Engineer: The target is a cupin type-2 domain-containing protein: MKMRRIVSAESKAGVVMQVSDVLDTDTADRVTNIWGFDKIPELPLTPDQVLGEYKRLGIFGPKGSVRVDLQVVPPEKAGATDLGALMAKIDFGTGGGMTQGEHGGSMHRTDTIDLAVVLKGEVDIAYPGEDGQVHTTTAKEGDFFVQNGAFHEFHNRSDDPCVILMFVLGAERKEA

The starting minibinder is: SNFYFLNIMIYQMGKGSKDKEAALKRLKNTLPILIDAKKEAEGYDKKQLGQAIELTIKLIEDTIKELQ

Structure prediction before any mutation:
Amino acid sequence: MKMRRIVSAESKAGVVMQVSDVLDTDTADRVTNIWGFDKIPELPLTPDQVLGEYKRLGIFGPKGSVRVDLQVVPPEKAGATDLGALMAKIDFGTGGGMTQGEHGGSMHRTDTIDLAVVLKGEVDIAYPGEDGQVHTTTAKEGDFFVQNGAFHEFHNRSDDPCVILMFVLGAERKEA
Amino acid sequence: SNFYFLNIMIYQMGKGSKDKEAALKRLKNTLPILIDAKKEAEGYDKKQLGQAIELTIKLIEDTIKELQ
């Protein structure tokens, strides 16, 4: 899937539009930041402020930040290696707005509110239910989902990549 | 979700960390784990898995360069 980005700005004389090629999702297999800010800017935003070469931001930002990211979830059928077992060997550390689940594997939560739509393919969203069991909901092409910083794990059990557009809002977590 | 999640966790380990020295140590300790996993995948003729692991290795290498 090929994506263009269209950005507007206000000049004294009118509106300026910039069209940019962002990426071909068929060649991407990781998170790609396509827009965002650490703090909501004051309007108007002028051509000098927002047009030109976009410098990609990191995946997470502070409270009140926005990241607009394309995420490509590759098929798990790509290999025999148990990725959960591989990740259990890695010391990722703690803090920084992400928490790994107590049971290991790729179960995690973030200090963000994620607004997402599946642009291509499908993904299984696994989560720890109130009964102490892991449940699964499948998000398919055109589905919109909201991750309110809860524990989840993505599994692409299909044969094709899943492409997800995500709006990642930096949030504050209240401690217990 | 697996390689997406792994790549997010690598990003958080590196550029998402407030402690650059600890981040560098963890990233450097992770490389041999992924190199071994890539060799194992290639030994089972899992070309797509080996390619996915190699991209994560590249992510780590690039992140180490940025933090140094």

Analyst: All structures and effects on binding here are computed predictions, not measurements.

Engineer: Does replacing the binder's glutamine 48 with alanine and leucine 49 with serine gain or lose predicted affinity?

Analyst: It loses predicted affinity, so the start remains the current lead. Both positions are in helix 3, but neither design is placed reliably on the target, so contacts cannot explain the loss.

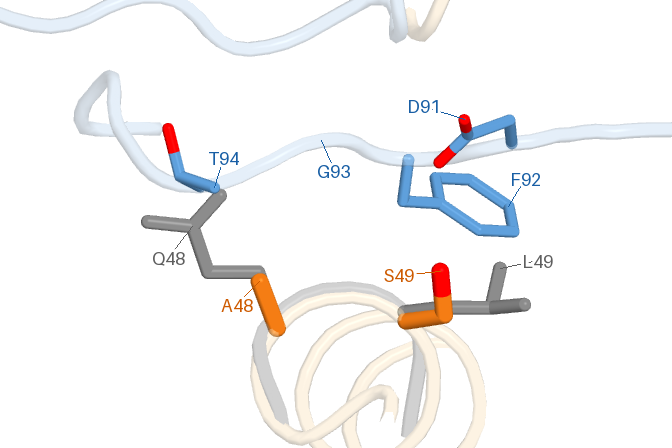
Glutamine 48 to alanine and leucine 49 to serine near target Asp91 and Phe92, with old side chains gray, new ones orange and target residues blue. The close-ups each come from a single predicted structure, whose polar contacts are dashed; the text follows the consensus of the predictions, so the two can differ.

Engineer: Do arginine 26 to histidine and glutamine 48 to tryptophan tighten or loosen the modelled complex?

Analyst: They loosen it. The docking stays uncertain, and the effects of these replacements, in helices 2 and 3, cannot be separated.

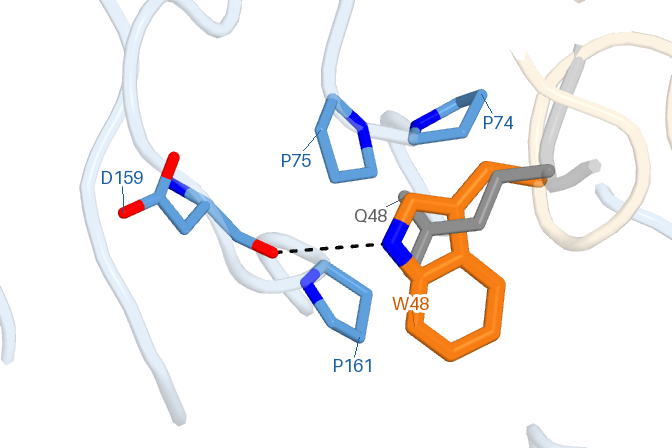
Glutamine 48 to tryptophan near target Pro74 and Pro75.

Engineer: True or false: serine 1 to lysine strengthens predicted binding.

Analyst: False; predicted binding weakens. This adds positive charge at the binder's N-terminus, but there is no dependable pose to interpret.

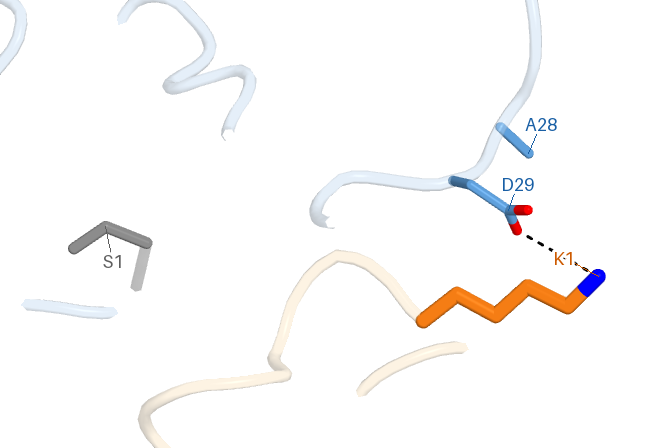
Serine 1 to lysine near target Ala28 and Asp29.

Engineer: With tyrosine 11 to glutamate, is predicted binding stronger or weaker?

Analyst: Neither; about equal. Trading a ring for an acid in helix 1 leaves the placement unresolved, and the start remains the current lead.

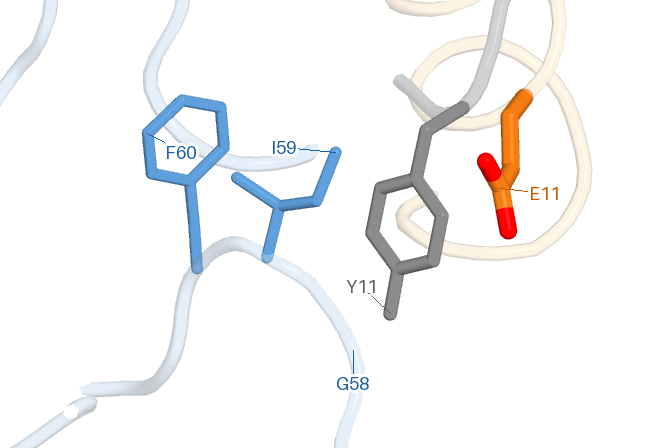
Tyrosine 11 to glutamate near target Gly58, Ile59 and Phe60.

Engineer: Does alanine 52 to glutamate gain or lose affinity?

Analyst: It gains a great deal of predicted affinity and becomes the current lead. The binder now adopts a defined pose, with its Glu52, in helix 3, forming a salt bridge to target Arg30. Alanine cannot pair with a charge, so this bridge plausibly anchors the binder.

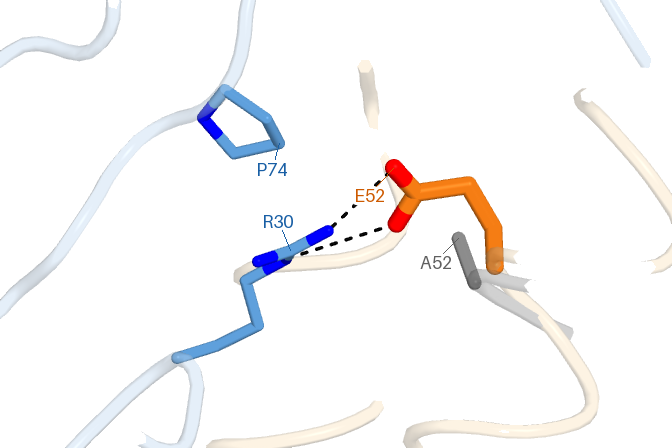
Alanine 52 to glutamate near target Arg30 and Pro74.

Engineer: Does glutamine 48 to tryptophan, alone, tighten or loosen that complex?

Analyst: It greatly loosens the modelled complex. Binder Gln48 only grazes target Lys77 and Ala78, yet with tryptophan the pose becomes uncertain. The large ring may not fit beside that target loop.

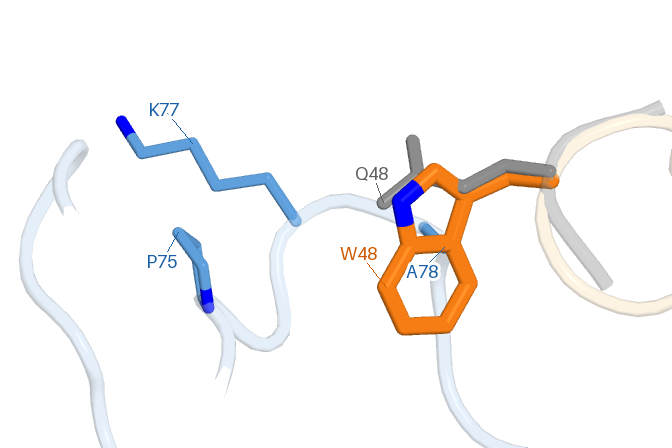
Glutamine 48 to tryptophan near target Pro75, Lys77 and Ala78.

Engineer: True or false: phenylalanine 5 to glutamine with isoleucine 33 to glutamine strengthens binding.

Analyst: False; predicted binding is far weaker, with no reliable docking. In the current lead, Phe5 in helix 1 nestles among target Met87, Met98, Gln100, Ser106 and His108, while binder Ile33 in helix 2 rests on target Lys89. Losing hydrophobic packing probably hurts, though either replacement could be responsible.

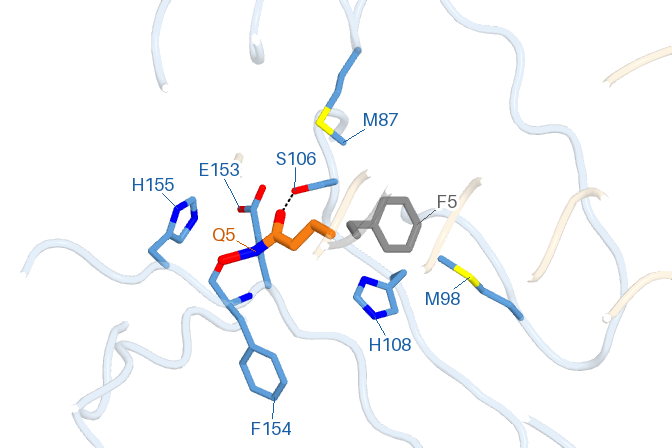
Phenylalanine 5 to glutamine near target Met87, Met98 and His108.

Engineer: Asparagine 7 to glutamate: stronger or weaker?

Analyst: Much weaker, as predicted. Binder Asn7 in helix 1 lies against target Arg30, so an acid might look attractive, but the variant has no settled pose. Perhaps a second negative charge sits poorly where binder Glu52 already engages that arginine.

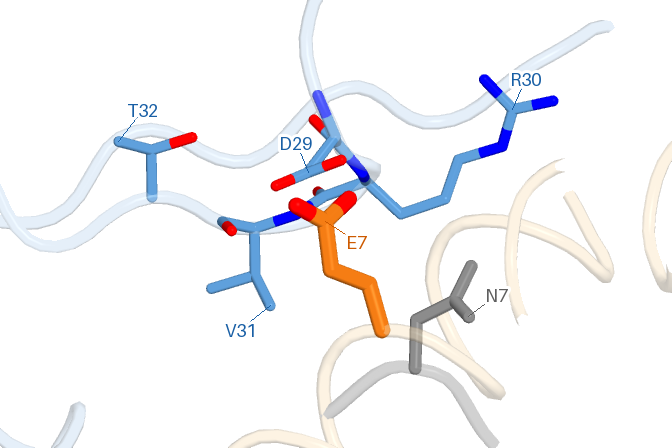
Asparagine 7 to glutamate near target Asp29, Arg30 and Val31.

Engineer: Does leucine 6 to methionine gain or lose affinity?

Analyst: It loses predicted affinity heavily. Binder Leu6 in helix 1 presses against target Met87 and Phe92, and with methionine the placement becomes doubtful. Both are hydrophobic, which suggests that leucine's branched shape matters.

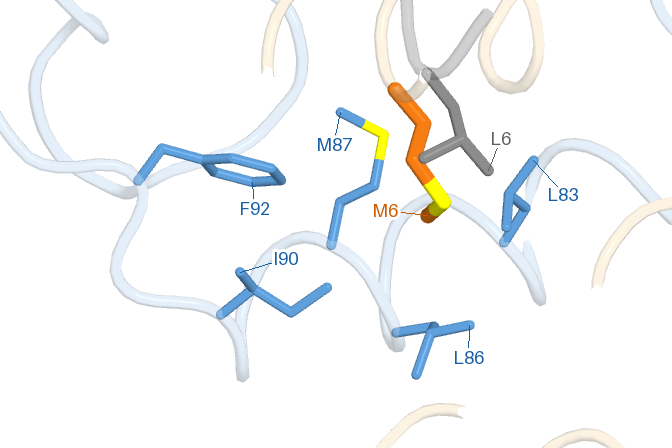
Leucine 6 to methionine near target Met87 and Phe92.

Engineer: Do glutamine 12 to glutamate and leucine 49 to alanine tighten or loosen the complex?

Analyst: They tighten the modelled complex, and both join the current lead. In helix 1, Glu12 keeps glutamine's packing and hydrogen bonds to the backbone of target Ile59 and Phe60, and also touches Gly58. Where binder Leu49 leans on target Thr81, Ala49 meets target Ala80 and makes a backbone hydrogen bond with Ala78.

Binder Phe3 also gains target Ala78 and Gly79, and binder Ile8 gains target Met98, while binder Tyr11 loses target Asn33. The smaller alanine may let the target loop approach, but neither replacement can be credited alone.

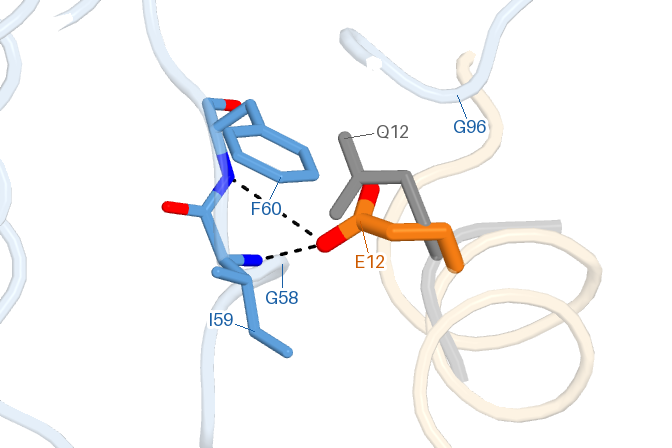
Glutamine 12 to glutamate near target Gly58, Ile59 and Phe60.

Engineer: True or false: alanine 37 to glutamine strengthens binding.

Analyst: False; computed binding falls sharply. Binder Ala37 in helix 2 sits against target Leu86, and the variant lacks a trustworthy pose. A longer, polar side chain probably crowds that hydrophobic contact.

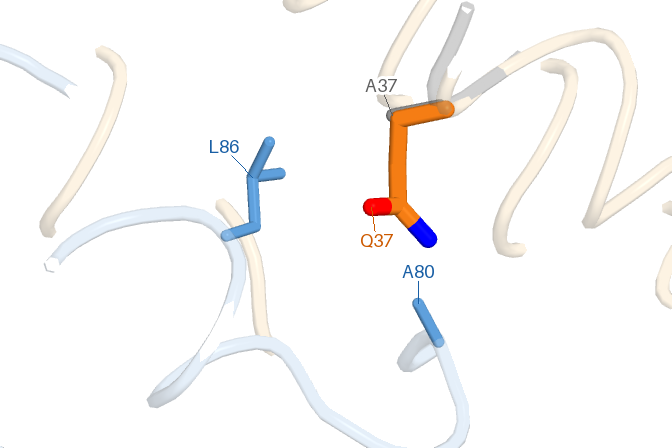
Alanine 37 to glutamine near target Ala80 and Leu86.

Engineer: Is binding stronger or weaker with isoleucine 33 to tyrosine?

Analyst: It is predicted to be far weaker. Either side chain touches target Lys89, and binder Phe3 loses its contact with target Ala78. That small difference does not explain so large a drop.

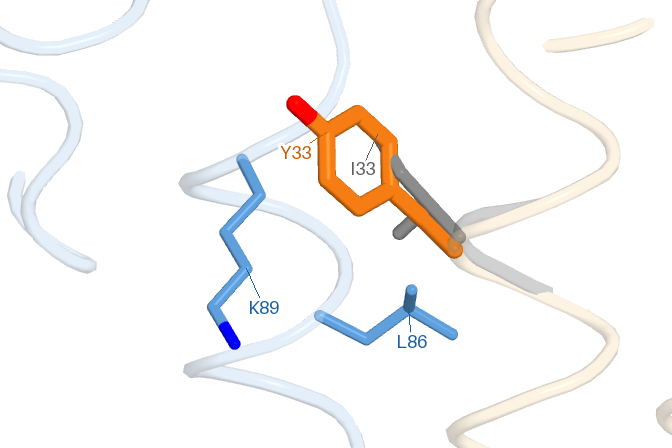
Isoleucine 33 to tyrosine near target Leu86 and Lys89.

Engineer: Does phenylalanine 3 to tyrosine with lysine 15 to serine gain or lose affinity?

Analyst: It loses a lot of predicted affinity, and the docking becomes unclear. In helix 1, Phe3 contacts target Pro74, Ala78, Gly79 and Leu83, while binder Lys15 makes a backbone hydrogen bond with target Gly58. An added hydroxyl may suit that largely nonpolar site poorly, but the serine could also contribute.

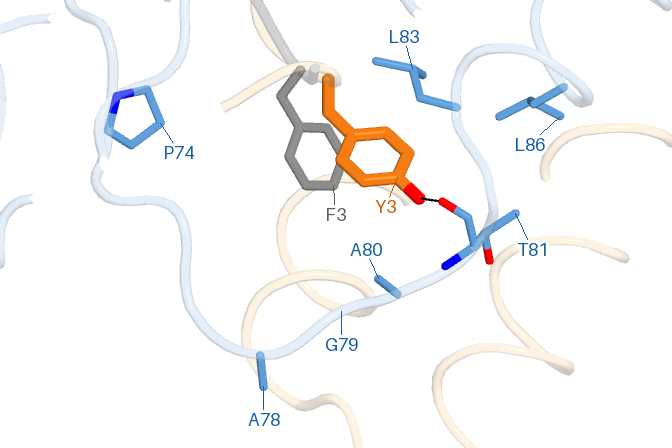
Phenylalanine 3 to tyrosine near target Pro74, Ala78 and Leu83.

Engineer: Does glutamine 48 to alanine tighten or loosen the complex?

Analyst: Neither; modelled binding is essentially unchanged, and the current lead keeps glutamine. Both residues touch target Ala78. Given the tryptophan result, this position seems to tolerate trimming better than added bulk.

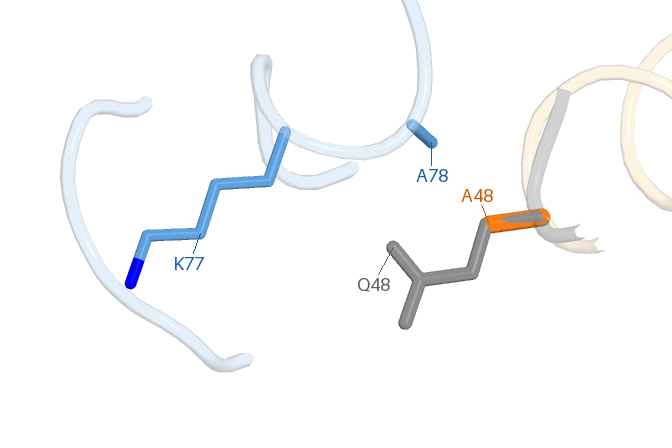
Glutamine 48 to alanine near target Lys77 and Ala78.

Engineer: True or false: lysine 46 to aspartate strengthens binding.

Analyst: True; predicted binding improves, and this becomes the current lead. Lys46, in the binder loop before helix 3, only brushes target Thr81. Aspartate lies against target Gly79 and hydrogen-bonds to the backbone of Ala80 and Thr81 and to the Thr81 side chain. Its short carboxylate can accept hydrogen bonds, which likely suits this loop.

Binder Tyr44 also reaches target Ala80 and Thr81, and binder Gln48 bonds to the backbone of target Pro75. In exchange, binder Phe3 leaves target Ala78 and Gly79, and binder Tyr4 loses packing against target Gln71.

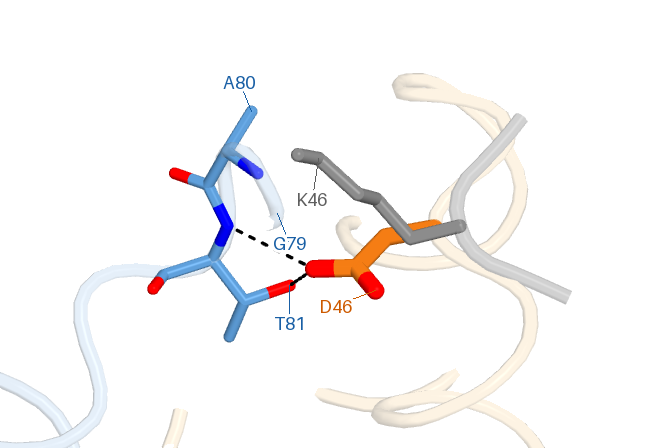
Lysine 46 to aspartate near target Gly79, Ala80 and Thr81.

Engineer: Phenylalanine 5 to asparagine: stronger or weaker?

Analyst: Weaker, in the prediction. Asparagine keeps target Ser106 and hydrogen-bonds to the backbone of Phe154, but gives up Met87, Met98, Gln100 and His108. Binder Met9 picks up target Ser106 and His108, while binder Glu12 trades target Ile59 for Met98. These adjustments apparently cannot make up for the ring.

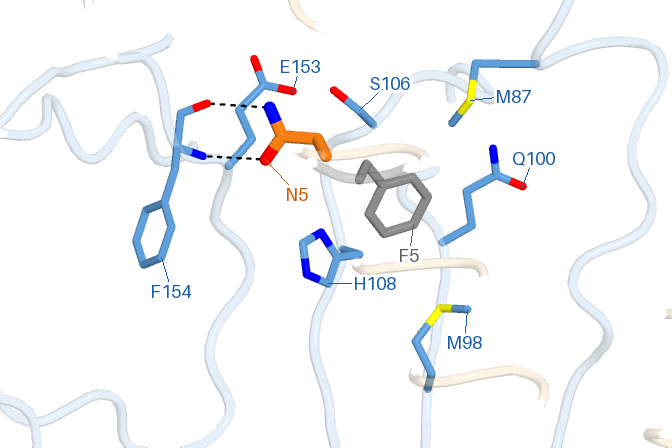
Phenylalanine 5 to asparagine near target Met87, Ser106 and Phe154.

Engineer: Does glutamate 52 to alanine gain or lose affinity in this background?

Analyst: It suffers a large loss of predicted affinity. The salt bridge to target Arg30 and the contact with Pro74 disappear, leaving alanine scarcely reaching the arginine. Binder Ile8, Glu12 and Lys15 also lose contacts, supporting the idea that the bridge steadies the wider interface.

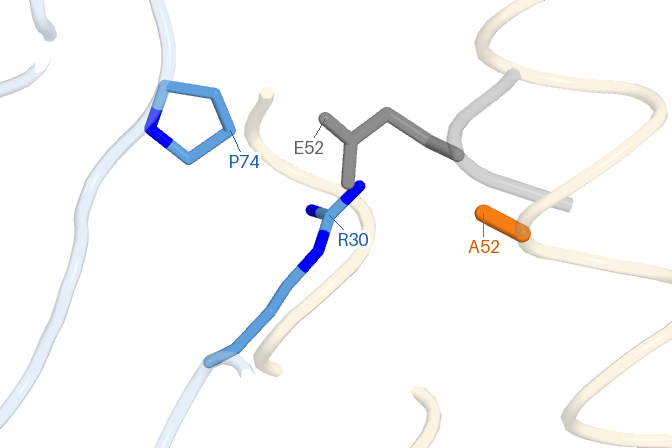
Glutamate 52 to alanine near target Arg30 and Pro74.

Engineer: Do asparagine 7 to aspartate and lysine 20 to tryptophan tighten or loosen the complex?

Analyst: They loosen the modelled complex severely, leaving no clear pose. Binder Asn7 touches target Arg30, whereas binder Lys20 in helix 2 has no lasting target contact. This echoes the earlier acid at position 7, although the tryptophan cannot be excluded as a cause.

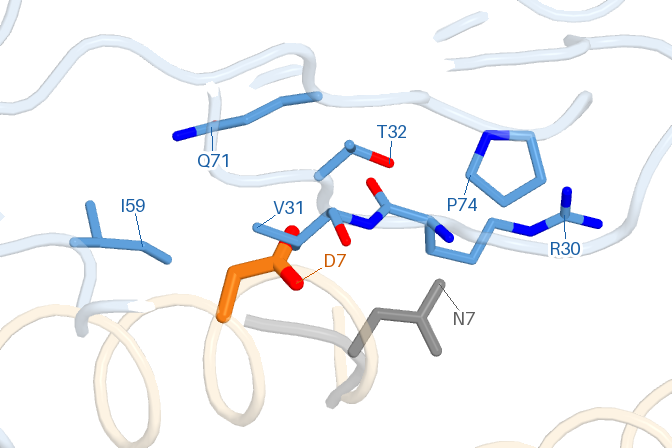
Asparagine 7 to aspartate near target Arg30, Val31 and Gln71.

Engineer: Which design comes out best overall?

Analyst: The one carrying Glu12, Asp46, Ala49 and Glu52, which has a confidently modelled interface and far better predicted binding than the start: SNFYFLNIMIYEMGKGSKDKEAALKRLKNTLPILIDAKKEAEGYDDKQAGQEIELTIKLIEDTIKELQ

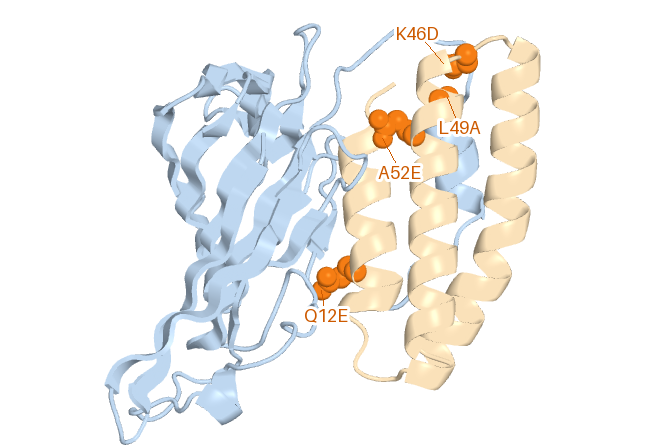
The whole final complex, with the target pale blue, the binder pale orange and side chains that differ from the start as orange spheres.

Engineer: What does this target want from a binder?

Analyst: The predictions favor glutamate at binder position 52 to pair with target Arg30, and aspartate at binder position 46 to hydrogen-bond with target Ala80 and Thr81. They also favor closely fitting hydrophobic residues: binder Phe5 and Leu6 against the target's Met87, Phe92 and Met98 patch, binder Ile33 against target Lys89, and the small binder Ala37 against target Leu86. The binder's Glu12 and Ala49 are supported only as a pair, as is keeping Phe3 and Lys15.

On the binder, the predictions argue against acids at 7, added bulk at 33, 37 or 48, and a polar amide at 5. Even methionine at 6 is disfavored, so shape appears to matter alongside hydrophobicity.